# Mutating a minibinder against an aldolase

The target was 2-dehydro-3-deoxyglucarate aldolase/4-hydroxy-2-oxoheptanedioate aldolase.

Target sequence: MKNWLLAGKPKLGVVATIPQLAIAELIKSAGFDWVWIDAEHGGFNEISAATFCAINQSGPKTLVRIPDKTGTTLKRYLDIGADGIIIPQVNNIDEINEIMHWSLYPPAGERSVGIARAQGYGATLSSYITQRQYAIIIQIETKAGFHNLNEILRDDRIDGILVGPYDLSGSLGVMGQVSSPIVQDAIKEILSSCKQASIPCGIFAGNIDVANTYRDLGFDFIAIGVDASLLLESFKNIIKTTTE

Starting binder sequence: GKRRYKVIITFFRGDSKKKVTKYYSAEEAEKLTDEDLIKIALEEYKKLVGEEEVEKSKIVDVYSSSGGIVKFTLENPEDPDKDALVNIFLSEEN

Predicted starting complex, target first:
Amino acid sequence: MKNWLLAGKPKLGVVATIPQLAIAELIKSAGFDWVWIDAEHGGFNEISAATFCAINQSGPKTLVRIPDKTGTTLKRYLDIGADGIIIPQVNNIDEINEIMHWSLYPPAGERSVGIARAQGYGATLSSYITQRQYAIIIQIETKAGFHNLNEILRDDRIDGILVGPYDLSGSLGVMGQVSSPIVQDAIKEILSSCKQASIPCGIFAGNIDVANTYRDLGFDFIAIGVDASLLLESFKNIIKTTTE
Amino acid sequence: GKRRYKVIITFFRGDSKKKVTKYYSAEEAEKLTDEDLIKIALEEYKKLVGEEEVEKSKIVDVYSSSGGIVKFTLENPEDPDKDALVNIFLSEEN
Repeated sequence: MKNWLLAGKPKLGVVATIPQLAIAELIKSAGFDWVWIDAEHGGFNEISAATFCAINQSGPKTLVRIPDKTGTTLKRYLDIGADGIIIPQVNNIDEINEIMHWSLYPPAGERSVGIARAQGYGATLSSYITQRQYAIIIQIETKAGFHNLNEILRDDRIDGILVGPYDLSGSLGVMGQVSSPIVQDAIKEILSSCKQASIPCGIFAGNIDVANTYRDLGFDFIAIGVDASLLLESFKNIIKTTTE
Repeated sequence: GKRRYKVIITFFRGDSKKKVTKYYSAEEAEKLTDEDLIKIALEEYKKLVGEEEVEKSKIVDVYSSSGGIVKFTLENPEDPDKDALVNIFLSEEN
């Protein structure tokens, strides 16, 4: 996963919040490189996220944003067999150590062994437990995470950094002002630090123009838009265009 | 004071990561093209794996951006386990 994120062109993804089979199939058919399955703020749980992973098994890479940083949540969402997990609101190296403790099998951690989708229902158990096949992506979206970033990036177990620009704006005291110099300077500093550490760096972009800017800056993976918002915008555009 | 630039070159091969940092004056860095950066990376990789292995390799999947980034893959036609991902980052040294 990490090497795939770093190789070639930036990887283009979309945020999924609607936990429906048809949405998974539409995202696959559209040709996205990856999908951000949102179990933190979207309508997803373990079962619906696993459905997206199954449908997209030969399609876009599946990254599930988990609802919290607890060991129970980490193992349950890893066992669904996503290509990786996105962990929100990471603030410091102590939290990284806790995340790794519950996400990695012994001796690197204490994740318990289950027979679930991730382990091929047993058929691929041995290879899955002996060689990590899932990405651990850390969201930097708080003032503390931003200030502690260089210490966080020294941890070789992290597979990527994902910038949450909206929440970062709020944590920096300028909620919603993503375009402000304070937020944009922080975004660029996060990107530069990740490049210096040779760790994939991704970001959310609300539209194509912003995404193209981030692509040109050198972000390795970019989520562009949200399924629900894209649908709503399309529906509104039909009404606007038809009544003109 | 004189501004300096650094070129960070990272080689990924399987689970292995090797990083090399080279320093340039602003005047030197201004003249570095994407092709120059690739050449610099290949010379550093020869030091790590030997000239013969690099000469056998094929450069594929070249990508660059205005953010000082050049990426490519070195494919080894004889052994895919020796394929290497190369990431190059040119930036001003604070």

All structures and outcomes described here were predicted by computation, and none was measured.

## Round 1: D15->E + I69->L

Compared with the starting binder, which served as the first reference, D15->E + I69->L was computed to be unfavorable. Binder position 15, in a loop, made no lasting contact with either side chain. On strand 5, I69 had rested against target K195 and G218, whereas leucine reached only K195. Binder F12 gained contact with target S198, but the backbone hydrogen bond between binder G67 and target D216 disappeared. Leucine's different branching may have unsettled that nearby loop. Neither mutation was kept.

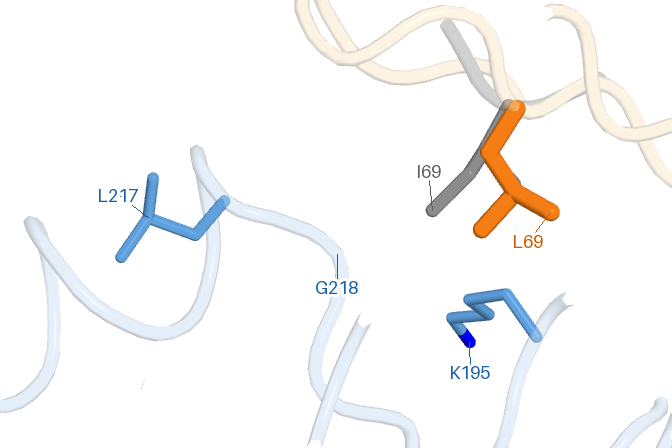
I69->L near target K195, L217 and G218, with the old side chain in gray, the new one in orange and target residues in blue. Here and below, any dashes link polar atoms that lie close in one sampled model; the discussion ignores those that don't recur across predictions.

## Round 2: F12->I + F89->V

F12->I + F89->V was expected to hurt substantially, and the reference stayed unchanged. On binder strand 1, F12 had lain against target N3 and L6, which isoleucine only grazed. On strand 6, F89 had covered target K195 and Q196, but valine kept only K195. The smaller, branched side chains probably lacked the reach of the aromatic rings, although the cost could not be divided between them.

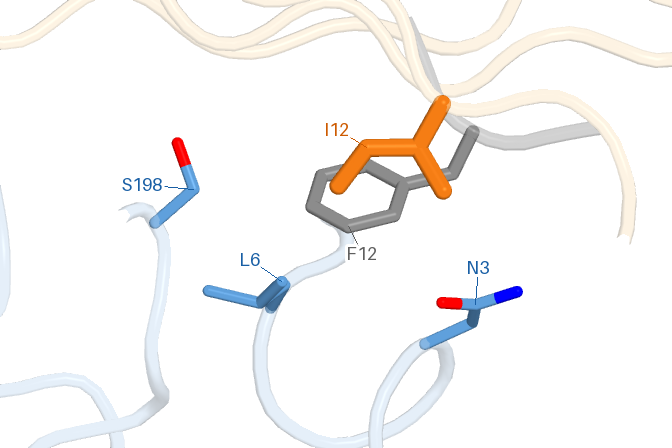
F12->I beside target N3, L6 and S198.

## Round 3: K6->S + K19->S

The computed effect of K6->S + K19->S was unfavorable, so both lysines stayed. Binder K6, on strand 1, had touched and hydrogen-bonded to target Q196, while K19, on strand 2, had bonded to that residue's backbone. Neither serine held a steady contact. Serine can also donate a hydrogen bond, but here it was apparently too short to span the gap that lysine crossed.

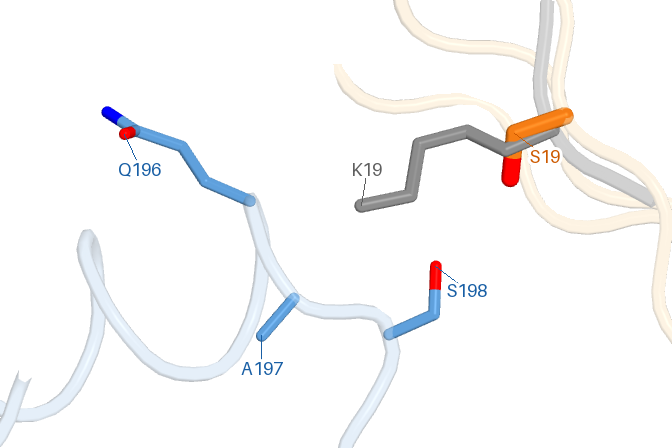
K19->S alongside target Q196, A197 and S198.

## Round 4: I8->T + G14->A

Together, I8->T + G14->A were expected to hurt and were dropped. Binder I8, on strand 1, had nestled against target Q196, which the smaller, more polar threonine scarcely reached. In the following loop, alanine lost the hydrogen bond from the binder's G14 backbone to target N3, perhaps because it allows fewer backbone shapes than glycine. New contacts from binder S65 to target D216 and from binder F89 to target S192 evidently did not compensate.

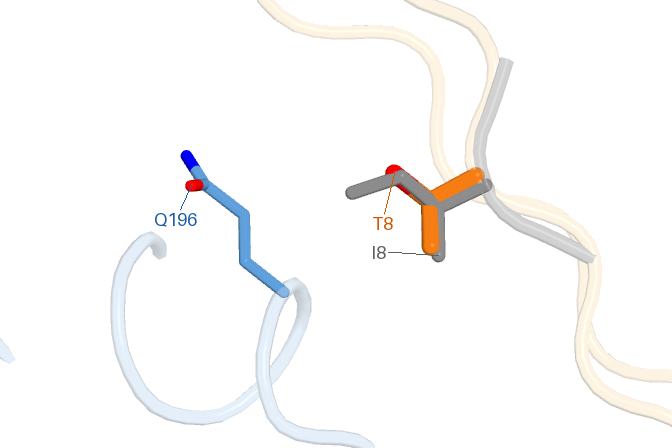
I8->T next to target Q196.

## Round 5: F12->Y + K19->S

F12->Y + K19->S was computed to be strongly unfavorable, leaving the reference in place. Tyrosine kept target L6 but exchanged N3 for S198. Serine gave up the bond to the target's Q196 backbone and merely brushed S198.

The changes spread across the interface. Binder K17, S65 and F89 gained contact with target S198, D216 and S192, respectively. However, binder T10 and F89 lost their packing against target S198 and Q196, and binder S66 lost its bond to target D216. The added hydroxyl at position 12 may have shifted the fit, but the missing lysine could also have contributed.

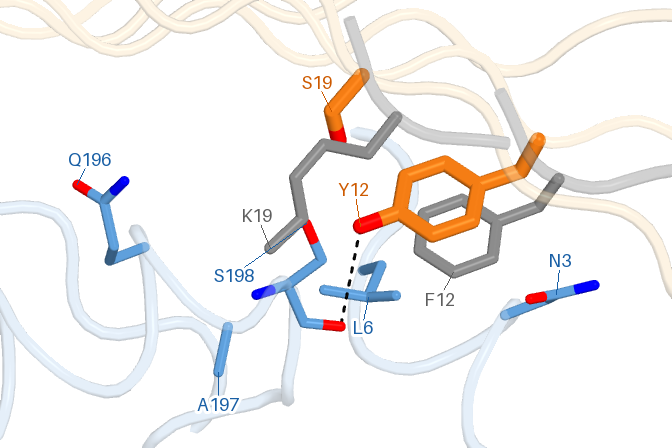
F12->Y + K19->S with target N3, L6, Q196, A197 and S198.

## Round 6: D61->P + N87->M

The pair D61->P + N87->M was expected to hurt and was not retained. Binder D61, in a loop, had lightly touched target G8, while proline made no persistent contact. On strand 6, methionine replaced asparagine's faint contact with target L6 by settling against target S198. Binder S66 gained a backbone bond to target D216, but binder G14 lost its bond to target N3. This mixed exchange did not clearly explain the result.

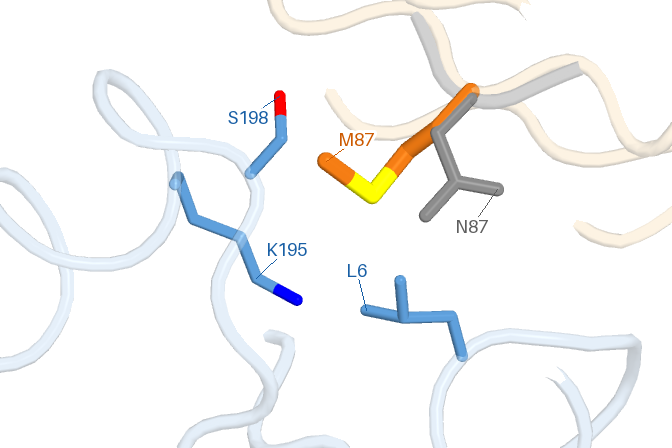
N87->M among target L6, K195 and S198.

## Round 7: I8->L + F89->Y

I8->L + F89->Y was computed to be favorable, and both mutations entered the new reference. Leucine preserved the contact with target Q196. Tyrosine still lay against target K195 and Q196 and added a hydrogen bond to S192 on the same helix. Binder S91 also gained a bond to target Q196, though binder I69 lost contact with target G218.

A plausible reading was that tyrosine kept the useful ring while offering its hydroxyl to a nearby polar partner. Since leucine arrived with it, neither mutation could take sole credit.

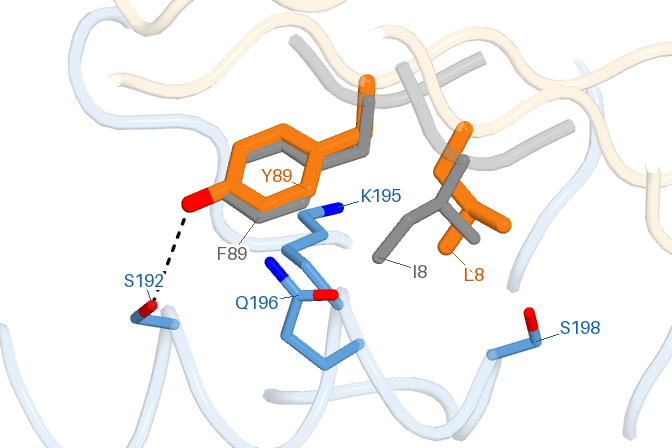
I8->L + F89->Y facing target S192, K195, Q196 and S198.

## Round 8: N87->D + Y89->F

Against the updated reference, N87->D + Y89->F was expected to hurt greatly, and it was discarded. Restoring phenylalanine reduced the hydrogen bond with target S192 to simple packing and lost the contact with target Q196, as well as binder S91's bond to that residue. Aspartate, like asparagine, skimmed target L6, and it only just reached target K195, forming no salt bridge. A poorly compensated negative charge may therefore have added to the cost of the lost bonds.

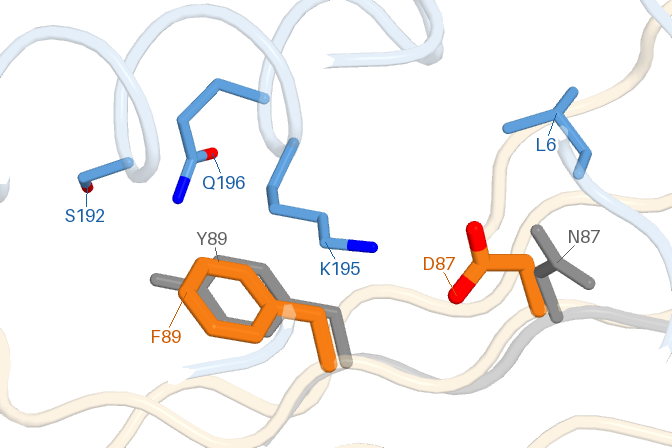
N87->D + Y89->F near target L6, S192, K195 and Q196.

## Round 9: Y63->W + I69->T

The combination Y63->W + I69->T was expected to help and was carried forward into the reference. On binder strand 4, tryptophan retained tyrosine's contacts with the target loop residues G8, K9 and P10 and extended to target R215. Threonine replaced isoleucine's packing against target K195 with a hydrogen bond. Between the two sites, binder S66 gained a backbone-to-backbone bond with target D216.

The larger ring seemed suited to bridging two stretches of the target, and the hydroxyl to meeting a polar neighbor. Their separate contributions remained unknown.

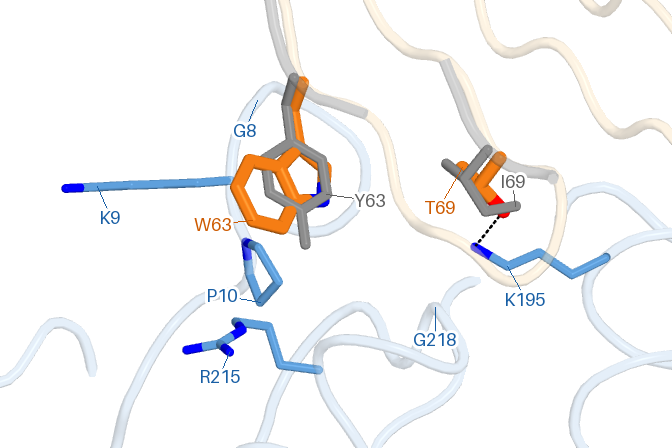
Y63->W + I69->T with target G8, K9, P10, K195, R215 and G218.

## Round 10: F12->Q + K19->R

For F12->Q + K19->R, the computed outcome was unfavorable, and the reference stood. Glutamine touched target N3 in place of the nonpolar L6 that phenylalanine had covered. Arginine kept the bond to the target's Q196 backbone and added another to S198, while binder Y89 gained packing against target S192. However, binder T10 lost its packing against target S198, and binder G14 its bond to target N3. The losses plausibly outweighed the gains, so a new hydrogen bond alone was a poor guide.

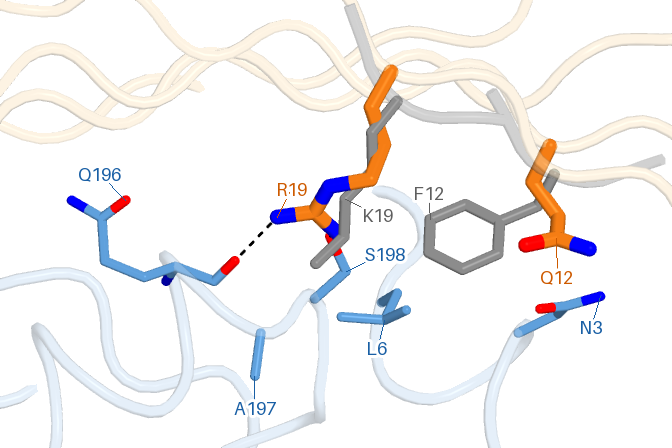
F12->Q + K19->R beside target N3, L6, Q196, A197 and S198.

## Round 11: K71->L + L85->M

K71->L + L85->M was computed to be highly unfavorable and was rejected. In the reference, binder K71 on strand 5 lay against target L6 and formed a salt bridge with target D220, despite the like charge of target K195 nearby. Binder L85, on strand 6, covered target N3, L6 and A7. The mutant could not be placed reliably on the target, so its contacts were unknown. Losing the salt bridge was a reasonable suspect, although methionine might also have fitted poorly.

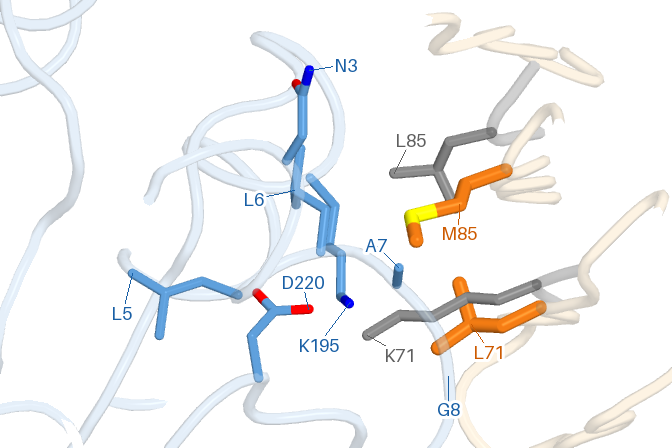
K71->L + L85->M with target N3, L6, A7, K195 and D220.

## Round 12: K71->L + N87->S

K71->L + N87->S was expected to hurt severely, so neither mutation was adopted. Again the binder's position was too uncertain to interpret. Binder N87 had made only a glancing contact with target L6, and L85 was intact this time. That strengthened the suspicion around K71->L, since leucine offers nonpolar surface but no charge to pair with target D220.

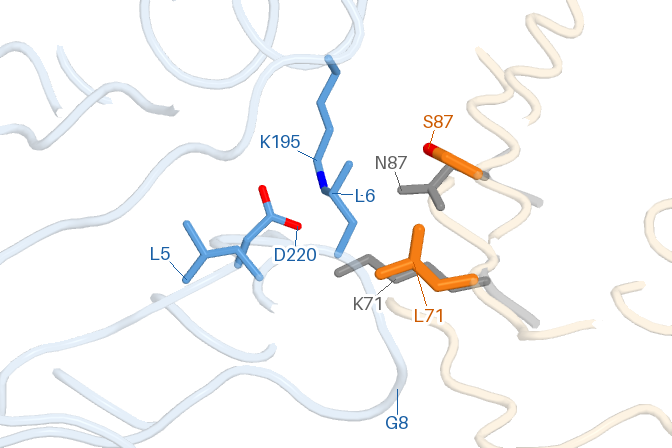
K71->L + N87->S with target L5, L6, G8, K195 and D220.

## Round 13: K19->P + K71->Y

The computed effect of K19->P + K71->Y was very unfavorable, and the reference was retained. No dependable arrangement of the complex emerged. Tyrosine could not have reproduced the salt bridge to target D220. Proline had no donor for the target's Q196 backbone and also tends to disrupt strands. Either mutation could have accounted for the decline.

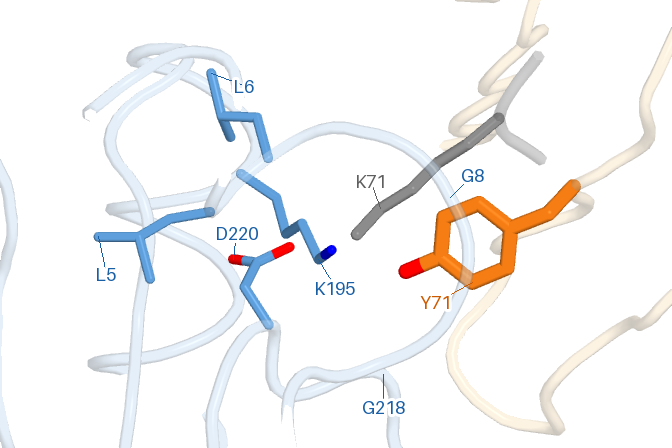
K71->Y shown with target L6, K195, G218 and D220.

## Round 14: K19->Y + Y89->A

K19->Y + Y89->A was expected to hurt considerably and was set aside. Both original side chains had engaged one target helix, binder K19 at the backbone of target Q196 and binder Y89 across target S192, K195 and Q196. The prediction left the mutant's placement unresolved. Alanine removed both ring and hydroxyl, so changing the two positions together probably stripped away much of the hold on that helix.

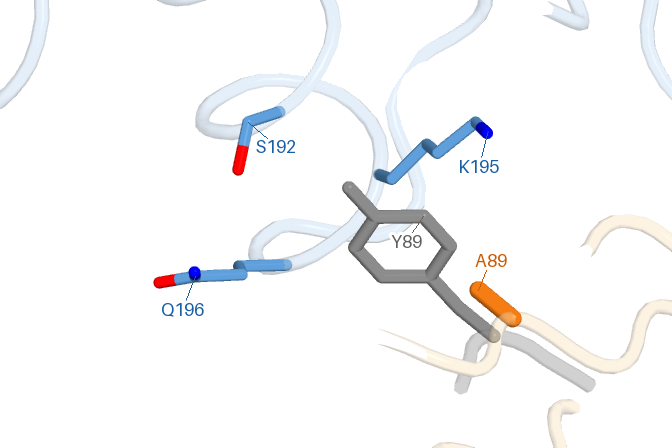
Y89->A shown with target S192, K195 and Q196.

## Round 15: K17->L + K19->S

K17->L + K19->S was computed to be markedly unfavorable and was not kept. On binder strand 2, leucine sat against target A197 and S198, which K17 had hardly reached. Serine bonded to target Q196 in place of lysine's bond to its backbone, and binder L8 gained contact with target K195. Yet binder K6 lost its bond to target Q196, and binder T10 lost both its bond and its packing with target S198. The sheet may have shifted to accommodate the shorter side chains at the expense of strand 1.

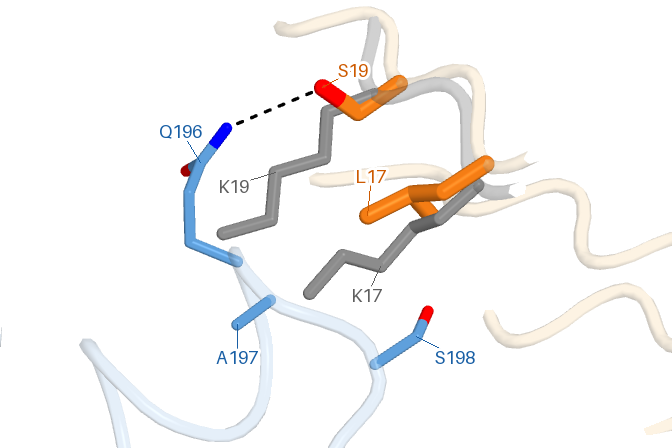
K17->L + K19->S near target Q196, A197 and S198, with the old binder superimposed on the new pose.

## The resulting design and what the target favored

The best design came from round 9 and carried I8->L + Y63->W + I69->T + F89->Y. It was computed to be far more favorable than the start, with a confidently predicted interface.

Final binder sequence: GKRRYKVLITFFRGDSKKKVTKYYSAEEAEKLTDEDLIKIALEEYKKLVGEEEVEKSKIVDVWSSSGGTVKFTLENPEDPDKDALVNIYLSEEN

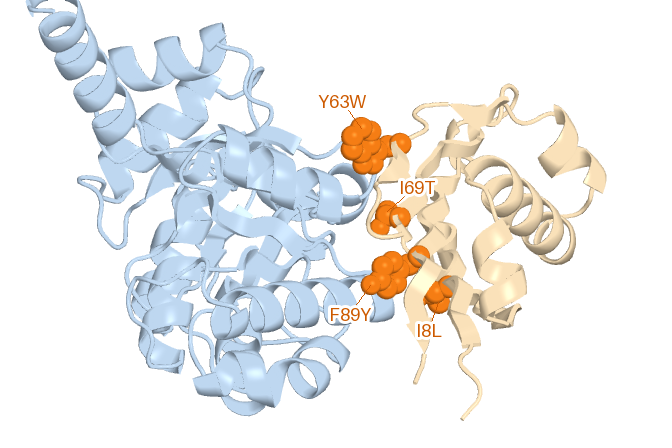
The whole final complex, with the target in pale blue, the binder in pale orange and side chains that differ from the start as orange spheres.

The predictions favored a binder that surrounded target Q196 and its neighbors. This meant long hydrogen-bond donors at binder positions 6 and 19, an aliphatic side chain at 8, tyrosine at 89, and small hydroxyl-bearing residues at 10, 69 and 91. Near the target's N terminus, they favored binder F12 and L85 against target L6, and tryptophan at binder position 63 reaching from the target's G8 to P10 loop across to R215. Binder K71 supplied the positive partner for target D220, while the backbones of binder G14, S66 and G67 tied loops to target N3 and D216.

The predictions argued against removing the charge at binder position 71, shortening the lysines at 6 and 19, replacing F12, shrinking the ring at 89, or gaining a local contact at the cost of established hydrogen bonds. Because every round changed two residues, these preferences for individual positions remained inferences.